Researcher: On this plasmid stabilization protein from Bacteroidota, a strand runs beside helices, and greasy side chains lie among charged and polar ones. A nanobody has to cover the greasy parts without stranding polar groups away from water.

The target is: MGFTVIIKQSAQKQISKLPVAYQNKVKQVILALEKQPRPHGYIKLTGTDNIYRIRVGVYRIVYEIADKHLLIYIFDVEHRKDAYR

The starting nanobody is: QVQLQESGGGLVQAGGSLRLSCTASGRTDSLSAMGWFRQAPGKEREFVATVSLILGFTDYADSVKGRFTISRDNAKNTVYLQMNSLKPEDTAVYYCAAARDFTLRPREEFDYWGQGTQVTVSS

Co-folded model of the target and the binder:
């Protein structure tokens, strides 16, 4: 059973600025979310919006899952060290 | 405030090829995706192909995979649909569509739509 994955324009721009190898890795992780929205290694962020993140090397994919509508929103792809600045 | 203009439709014999073009104008900086849908008489509109303008992802309906290719020219705000090995069942009005966000498997309605261009494939 598959989820509909929507990538916000801001996240698309962030992905396009990554080194090409990471762009490909991030694209593959996002594609896999269709079938498994909570893959091994996911982290759920505390809050009311069901926000999650997945590590991809030095980057994180930040996304929301709307289980009742089978939707995933990719909000952000950020450098992990930028999260500690 | 986005306008889409299709071109390239027409009559072609089965086995032939056509190339559709769609040029976006207006507030095109807000667009993330463009694609093609088609509607044959008496049938529901169906998805044909999409491309991410920023990331380059493409997706195709199963019925056109291997025969149709979508491509983009961001400098011209234009996407193309190369249609090869055309069949009578490809006969339809083809609509260009554009969206502010990219959906990996787009079954949802796009934000902007063109007027449509007729493609007729004769046997």
């Amino acid at each position: 059973m598959g989820f509909t994955v929507i990538i916000k324009q801001s996240a698309q721009k962030q992905i396009s600025k990554l080194p090409v190898a990471y762009q490909n890795k991030v694209k593959q992780v996002i594609l896999a979310l269709e079938k498994q929205p909570r893959p091994h290694g996911y982290i759920k962020l505390t809050g009311t919006d069901n926000i999650y993140r997945i590590r991809v090397g030095v980057y994180r994919i930040v996304y929301e899952i709307a289980d009742k509508h089978l939707l995933i929103y990719i909000f952000d792809v950020e450098h992990r060290k930028d999260a500690y600045r | 405030q986005v306008q889409l203009q299709e071109s390239g439709g027409g009559l072609v014999q089965a086995g032939g090829s056509l190339r559709l073009s769609c040029t976006a104008s207006g507030r095109t900086d807000s667009l993330s995706a463009m694609g093609w849908f088609r509607q044959a008489p008496g049938k529901e509109r169906e998805f044909v192909a999409t491309v991410s303008l920023i990331l380059g992802f493409t997706d195709y309906a199963d019925s056109v995979k291997g025969r149709f290719t979508i491509s983009r020219d961001n400098a011209k705000n234009t996407v193309y649909l190369q249609m090869n090995s055309l069949k009578p069942e490809d006969t339809a009005v083809y609509y260009c569509a554009a969206a502010r966000d990219f959906t990996l498997r787009p079954r949802e309605e796009f934000d902007y739509w063109g007027q449509g261009t007729q493609v007729t494939v004769s046997s």

Modeller: Numbering is sequential along each chain, not by an antibody convention. All structures and outcomes here are computed, so experiments might show different effects on binding. The binder's CDR3 pairs with the target's strand, while CDR1 and CDR2 reach the helices. Each mutant is built on and compared with the current lead, initially the starting design.

Researcher: What happens on changing the binder's phenylalanine 57 to glutamate?

Modeller: That mutant is far inferior by the score. Phe57, in CDR2, rests against the target's Lys27. Glutamate might seem a natural partner for lysine, but no reliable pose emerges, suggesting that the ring's nonpolar surface matters more.

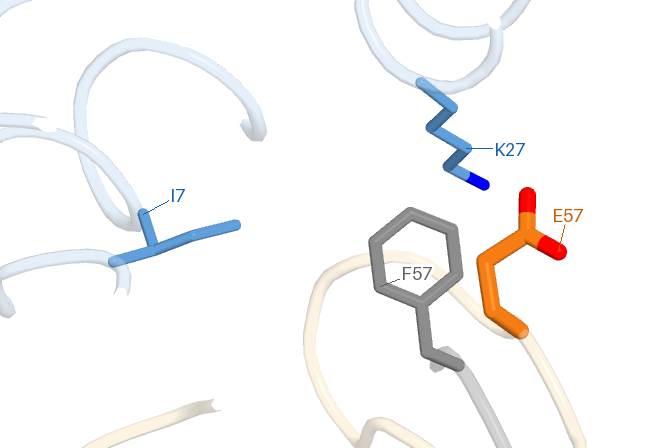
Phenylalanine 57 to glutamate near the target's Ile7 and Lys27, with the old side chain gray, the new one orange and target residues blue. The close-ups each come from a single predicted structure, whose polar contacts are dashed; the text counts only contacts that most of the models share.

Researcher: And aspartate 101 to proline, in CDR3?

Modeller: By the score, it is far inferior. Asp101 lies against the target's Ile6 and Lys8, and with proline the pose is uncertain. Proline removes the charge and constrains the backbone just before the strand pairing, and either could hurt.

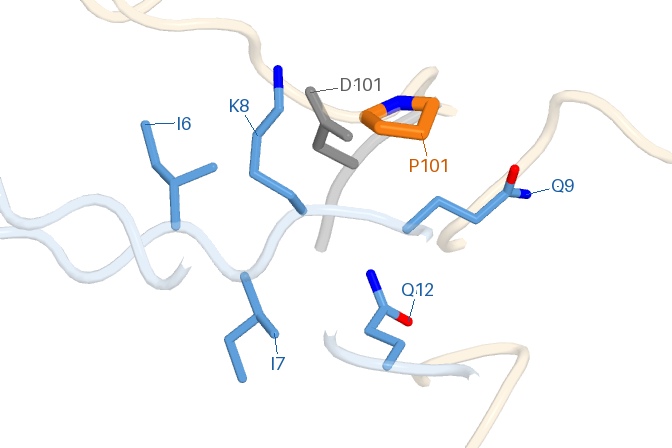
Aspartate 101 to proline, overlaid on the earlier pose, by the target's Ile6, Lys8 and Gln9.

Researcher: What about arginine 105 to lysine?

Modeller: It is inferior by the score. Arg105, in CDR3, forms a salt bridge with the target's Glu34. Lysine keeps the charge but yields no dependable pose, so arginine's reach and broad hydrogen-bonding tip may count.

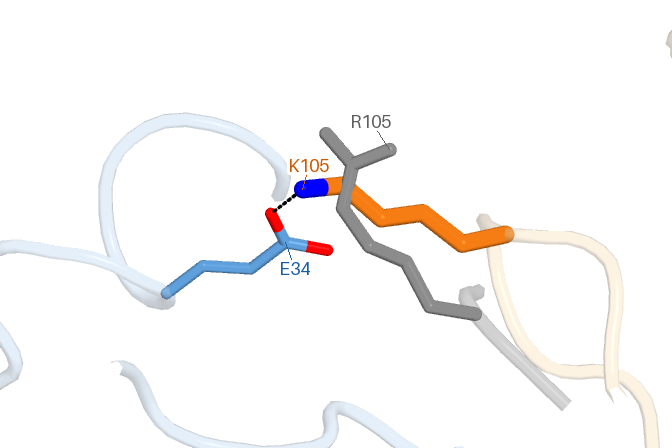
Arginine 105 to lysine beside the target's Glu34.

Researcher: Suppose we combine serine 30 to asparagine with aspartate 101 to tyrosine.

Modeller: The pair is inferior by the score. Ser30, in CDR1, hydrogen-bonds through its backbone to the target's Gln9, while Asp101 gives up its charge beside the target's Lys8. The mutant cannot be placed reliably, and neither replacement can be singled out.

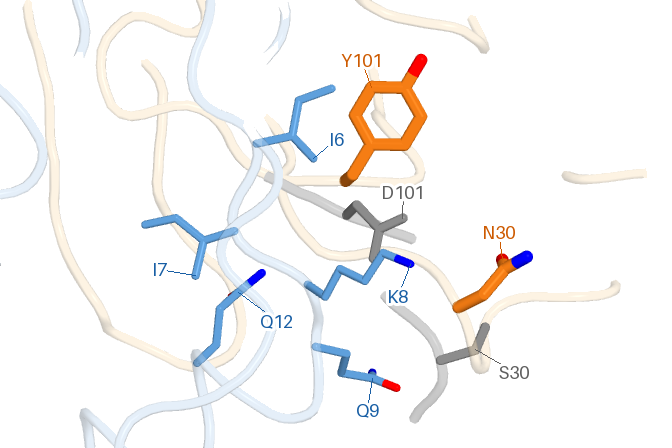
Aspartate 101 to tyrosine and serine 30 to asparagine, near the target's Ile6, Lys8 and Gln9.

Researcher: How does leucine 55 to isoleucine fare?

Modeller: It is far superior by the score and becomes the current lead. This CDR2 residue still sits against the target's helix at Gln12, Ile15 and Ser16, and its backbone gains a hydrogen bond to the target's Lys27. The binder's Ser32 and Phe57 pick up packing against the target's Gln9 and Ile7, respectively, though its Leu104 loses the target's Ile30. Branching nearer the backbone may seat the loop better.

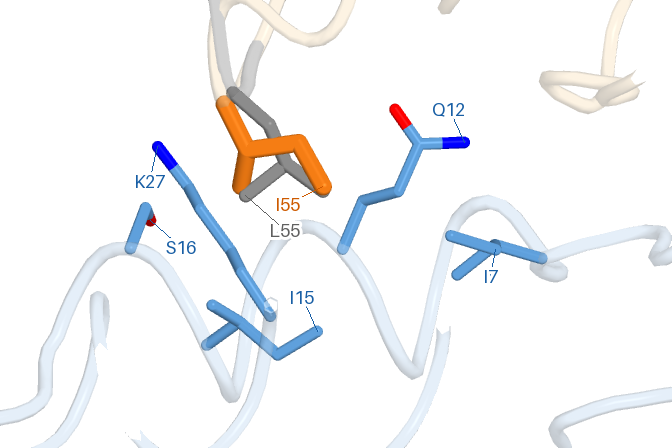
Leucine 55 to isoleucine among the target's Gln12, Ile15, Ser16 and Lys27.

Researcher: What does serine 52 to proline do?

Modeller: The result is far inferior by the score, with no trustworthy pose. Ser52, in CDR2, hydrogen-bonds to the target's Gln12. Proline lacks the hydroxyl and may also distort the loop.

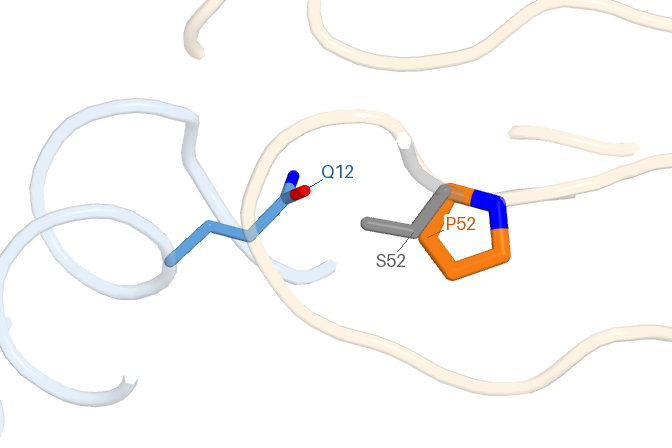
Serine 52 to proline, overlaid on the earlier pose, beside the target's Gln12.

Researcher: And isoleucine 55 to threonine with phenylalanine 102 to leucine?

Modeller: Together they are far inferior by the score. Threonine keeps the branching but brings a hydroxyl toward the target's Ile15. Phe102, in CDR3, pairs backbones with the target's Ile7 and packs against it, and leucine offers less surface. The pose is unresolved, and either change could be responsible.

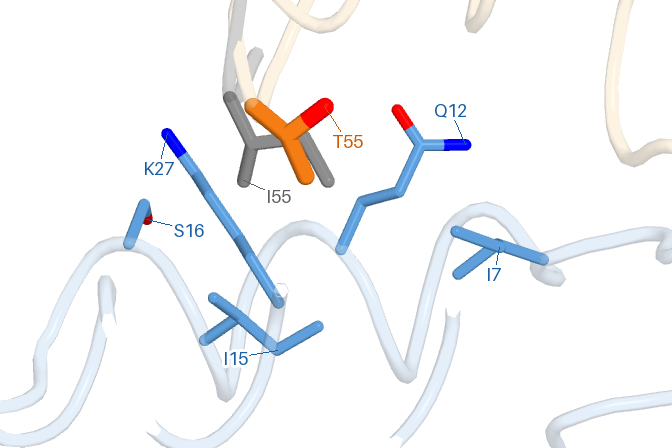
Isoleucine 55 to threonine, overlaid on the earlier pose, near the target's Gln12, Ile15 and Ser16.

Researcher: What about isoleucine 54 to histidine with phenylalanine 102 to serine?

Modeller: By the score, this mutant is far inferior too. Ile54, in CDR2, lies along the target's Gln12 and Lys13, and Phe102 covers the target's Ile7. Both replacements trade nonpolar surface for polar groups, which may explain why no clear pose forms.

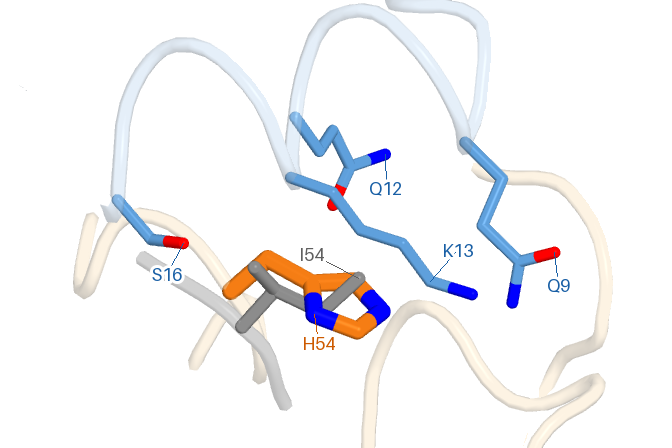
Isoleucine 54 to histidine by the target's Gln9, Gln12 and Lys13.

Researcher: Take isoleucine 55 to phenylalanine with arginine 100 to tyrosine.

Modeller: That combination is far inferior by the score, and its placement is uncertain. A ring may crowd the helix where Ile55 fits. Arg100, in CDR3, only grazes the target's Gln9, but its replacement could still contribute.

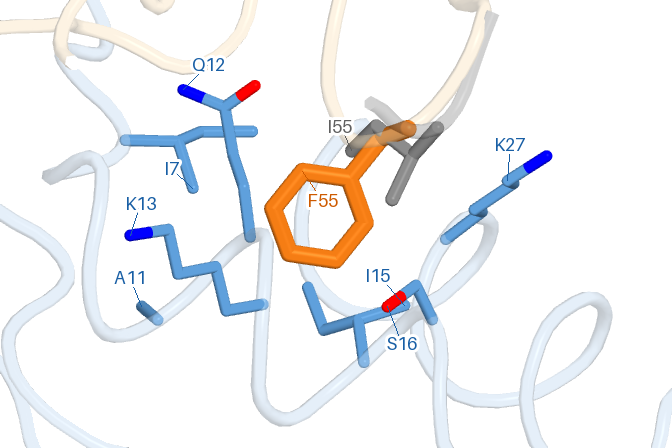
Isoleucine 55 to phenylalanine, overlaid on the earlier pose, against the target's Gln12, Ile15 and Ser16.

Researcher: What comes of threonine 103 to alanine?

Modeller: A mutant far superior by the score, which takes over as the current lead. Thr103, in CDR3, packs against the target's Ile6, whereas alanine just brushes the target's Thr4, Val5 and Ile6. The binder's Arg105 gains a hydrogen bond to the backbone of the target's Gly2. Less bulk may let the loop settle along the strand.

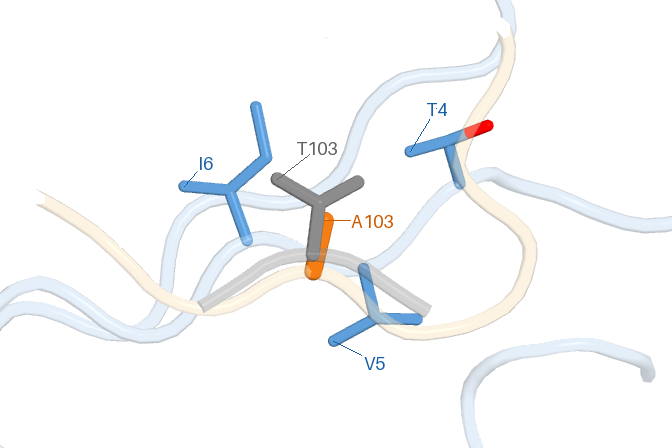
Threonine 103 to alanine alongside the target's Thr4, Val5 and Ile6.

Researcher: And serine 32 to proline with phenylalanine 102 to tyrosine?

Modeller: They are far inferior by the score, leaving no credible pose. Ser32, in CDR1, touches the target's Gln9 and hydrogen-bonds to its Gln12, a bond proline's side chain cannot make. Tyrosine adds a hydroxyl near the target's greasy Ile7. Their effects cannot be separated.

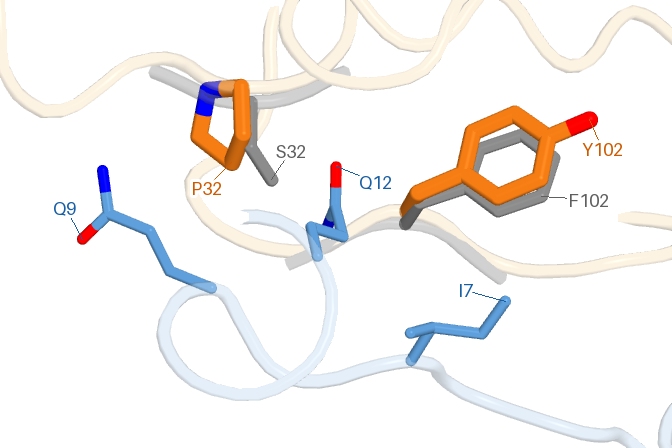
Phenylalanine 102 to tyrosine and serine 32 to proline, near the target's Ile7, Gln9 and Gln12.

Researcher: How about serine 32 to leucine with arginine 107 to leucine?

Modeller: By the score, that is far inferior. Arg107, in CDR3, hydrogen-bonds to the target's Thr4 and the backbone of its His69. Leucine side chains can replace neither these bonds nor that of Ser32, plausibly why the pose becomes unreliable.

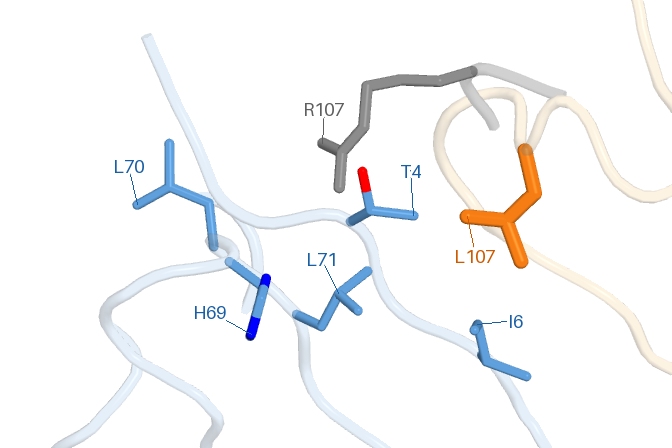
Arginine 107 to leucine near the target's Thr4 and His69.

Researcher: What happens with aspartate 101 to glutamate?

Modeller: The mutant is far inferior by the score. In the current lead, Asp101 packs against the target's Ile6 and Lys8, forms a salt bridge with that lysine and hydrogen-bonds to the backbone of the target's Gln9. Glutamate keeps the bridge and the Ile6 contact but loses the rest. The binder's Ser32 swaps packing on Gln9 for a hydrogen bond, its Leu104 loses packing on the target's Val5, and its Arg105 loses a backbone bond to the target's Thr4. One extra carbon apparently unsettles the loop.

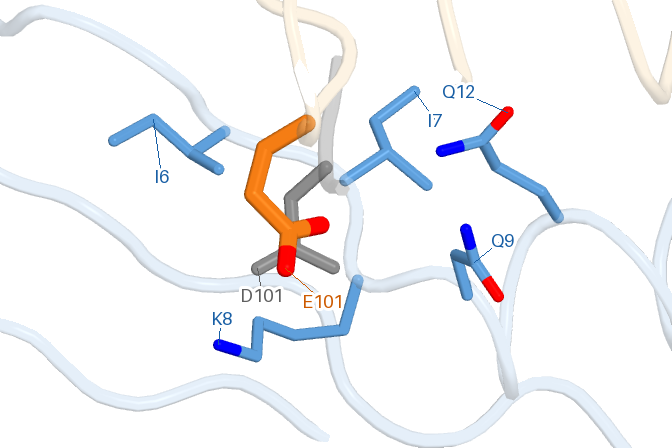
Aspartate 101 to glutamate by the target's Ile6, Lys8 and Gln9.

Researcher: And serine 32 to arginine with arginine 100 to proline?

Modeller: That pair is far inferior by the score, with no settled pose. Arginine may be too long where Ser32 meets the target's Gln12, or proline may bend CDR3 unfavorably near the target's Gln9.

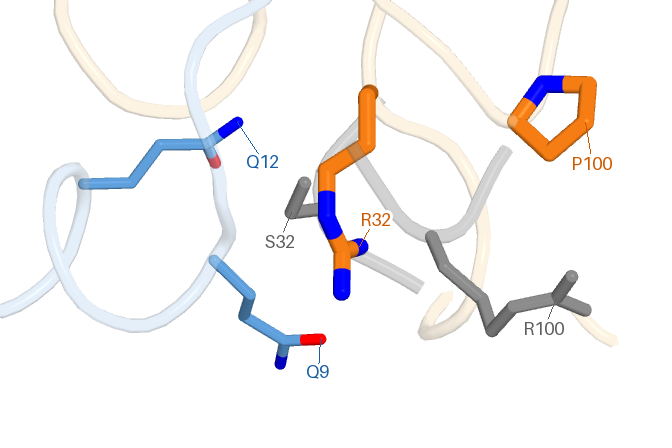
Serine 32 to arginine and arginine 100 to proline, near the target's Gln9 and Gln12.

Researcher: What about serine 52 to aspartate with isoleucine 54 to aspartate?

Modeller: By the score it is far inferior, and the pose is doubtful. Ser52 bonds to the target's Gln12, and Ile54 covers Gln12 and Lys13. Two neighboring carboxylates may repel each other and be costly to bury, despite the nearby lysine.

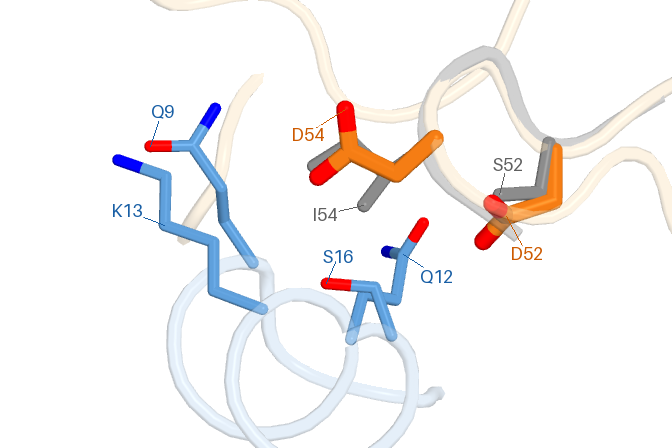
Isoleucine 54 to aspartate and serine 52 to aspartate, overlaid on the earlier pose, by the target's Gln12 and Lys13.

Researcher: Consider arginine 100 to glutamate with leucine 104 to tyrosine.

Modeller: This mutant is superior by the score, and both replacements enter the current lead. Glu100, like arginine, hardly meets the target's Gln9. Tyr104, in CDR3, keeps the backbone pairing with the target's Val5 and the packing on Val5 and Leu31, and also reaches the target's Ile30. The binder's Ala103 now rests against the target's Ile6. The ring may cover this greasy patch better, but the charge reversal could also contribute.

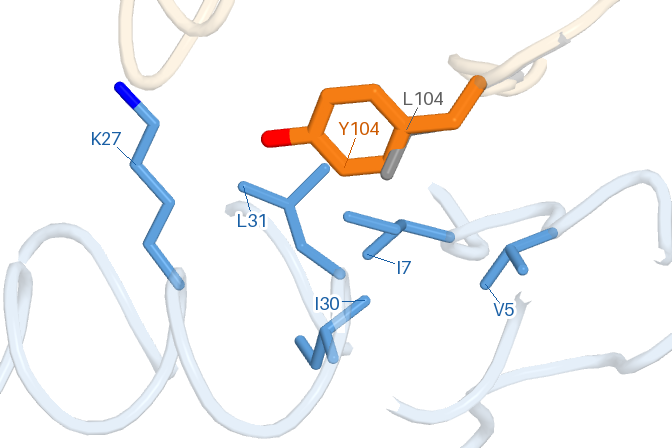
Leucine 104 to tyrosine among the target's Val5, Ile30 and Leu31.

Researcher: What does aspartate 101 to glycine do?

Modeller: It is far inferior by the score and gives no convincing pose. Glycine has no side chain to engage the target's Lys8 or the backbone of its Gln9. Alongside proline and glutamate, this suggests that both charge and length matter here.

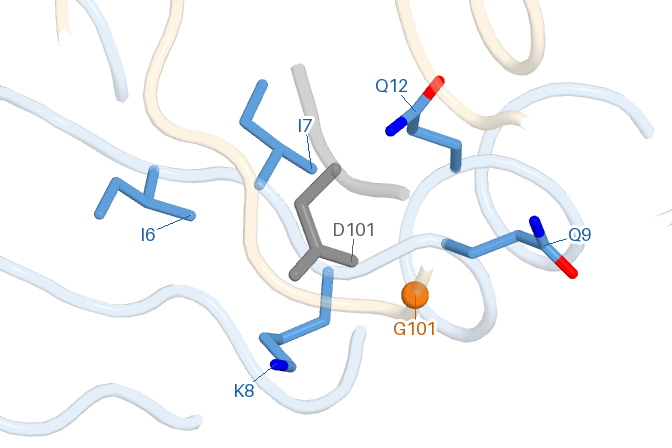
Aspartate 101 to glycine, overlaid on the earlier pose, by the target's Ile6, Lys8 and Gln9.

Researcher: And serine 30 to alanine?

Modeller: The two designs are about level by the score, so the current lead stays. The bond to the target's Gln9 comes from the binder's backbone and survives, so the hydroxyl seems dispensable. The binder's Glu109 gains packing on the target's Thr4 and Ile6, without evident benefit.

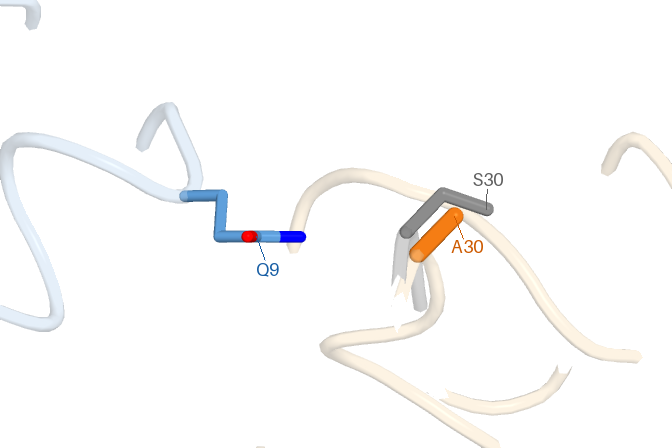
Serine 30 to alanine beside the target's Gln9.

Researcher: How does phenylalanine 57 to tyrosine fare?

Modeller: By the score, it is far inferior. Phe57 packs against the target's Ile7 and Lys27, and tyrosine leaves the pose uncertain. As with glutamate, a polar group may be unwelcome here.

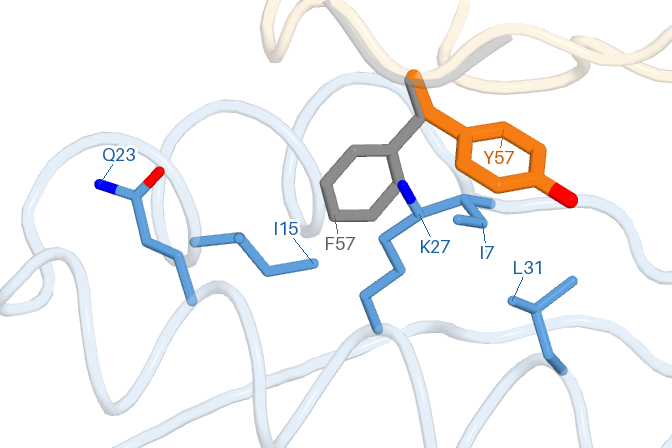
Phenylalanine 57 to tyrosine near the target's Ile7, Ile15 and Lys27.

Researcher: Which design comes out best overall?

Modeller: The one carrying leucine 55 to isoleucine, threonine 103 to alanine, arginine 100 to glutamate and leucine 104 to tyrosine. It is far superior to the start by the score, with a confidently predicted interface.

Its sequence is: QVQLQESGGGLVQAGGSLRLSCTASGRTDSLSAMGWFRQAPGKEREFVATVSLIIGFTDYADSVKGRFTISRDNAKNTVYLQMNSLKPEDTAVYYCAAAEDFAYRPREEFDYWGQGTQVTVSS

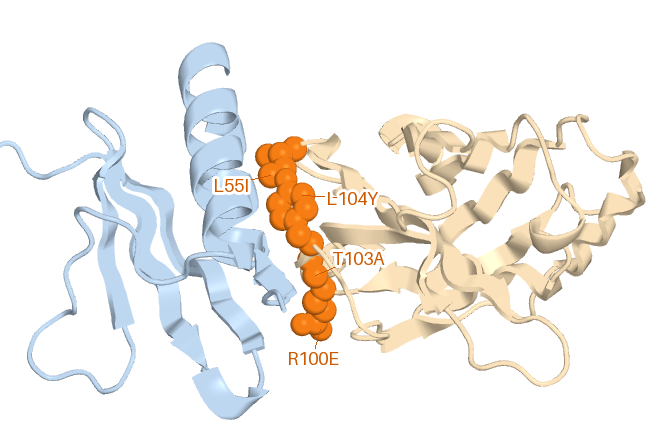
The whole final complex, with the target pale blue, the binder pale orange and side chains that differ from the start as orange spheres.

Researcher: So what does this target want from a binder?

Modeller: The predictions favor a CDR3 whose residues 102 and 104 pair backbones with the target's Ile7 and Val5, with a small alanine between them. Phe102 covers Ile7, and Tyr104 covers the target's Val5, Ile30 and Leu31, though Tyr104 is judged only together with Glu100. Flanking these, the predictions prefer the short acidic Asp101 for the target's Lys8 and Gln9, and Arg105 for its Glu34 and Gly2. The binder's Arg107 adds bonds to the target's Thr4 and His69.

At the helices, they favor nonpolar Ile54, Ile55 and Phe57 on the binder, with small hydroxyl side chains at 32 and 52 bonding to the target's Gln12. Binder position 30 tolerates alanine. The evidence for 32, 54, 102 and 107 comes only from paired replacements, so it is less certain.

The predictions argue against prolines in these contact loops and polar groups on the nonpolar CDR2 face. They also warn against assuming that similar residues are interchangeable: glutamate at 101, lysine at 105 and tyrosine at 57 are each inferior by the score.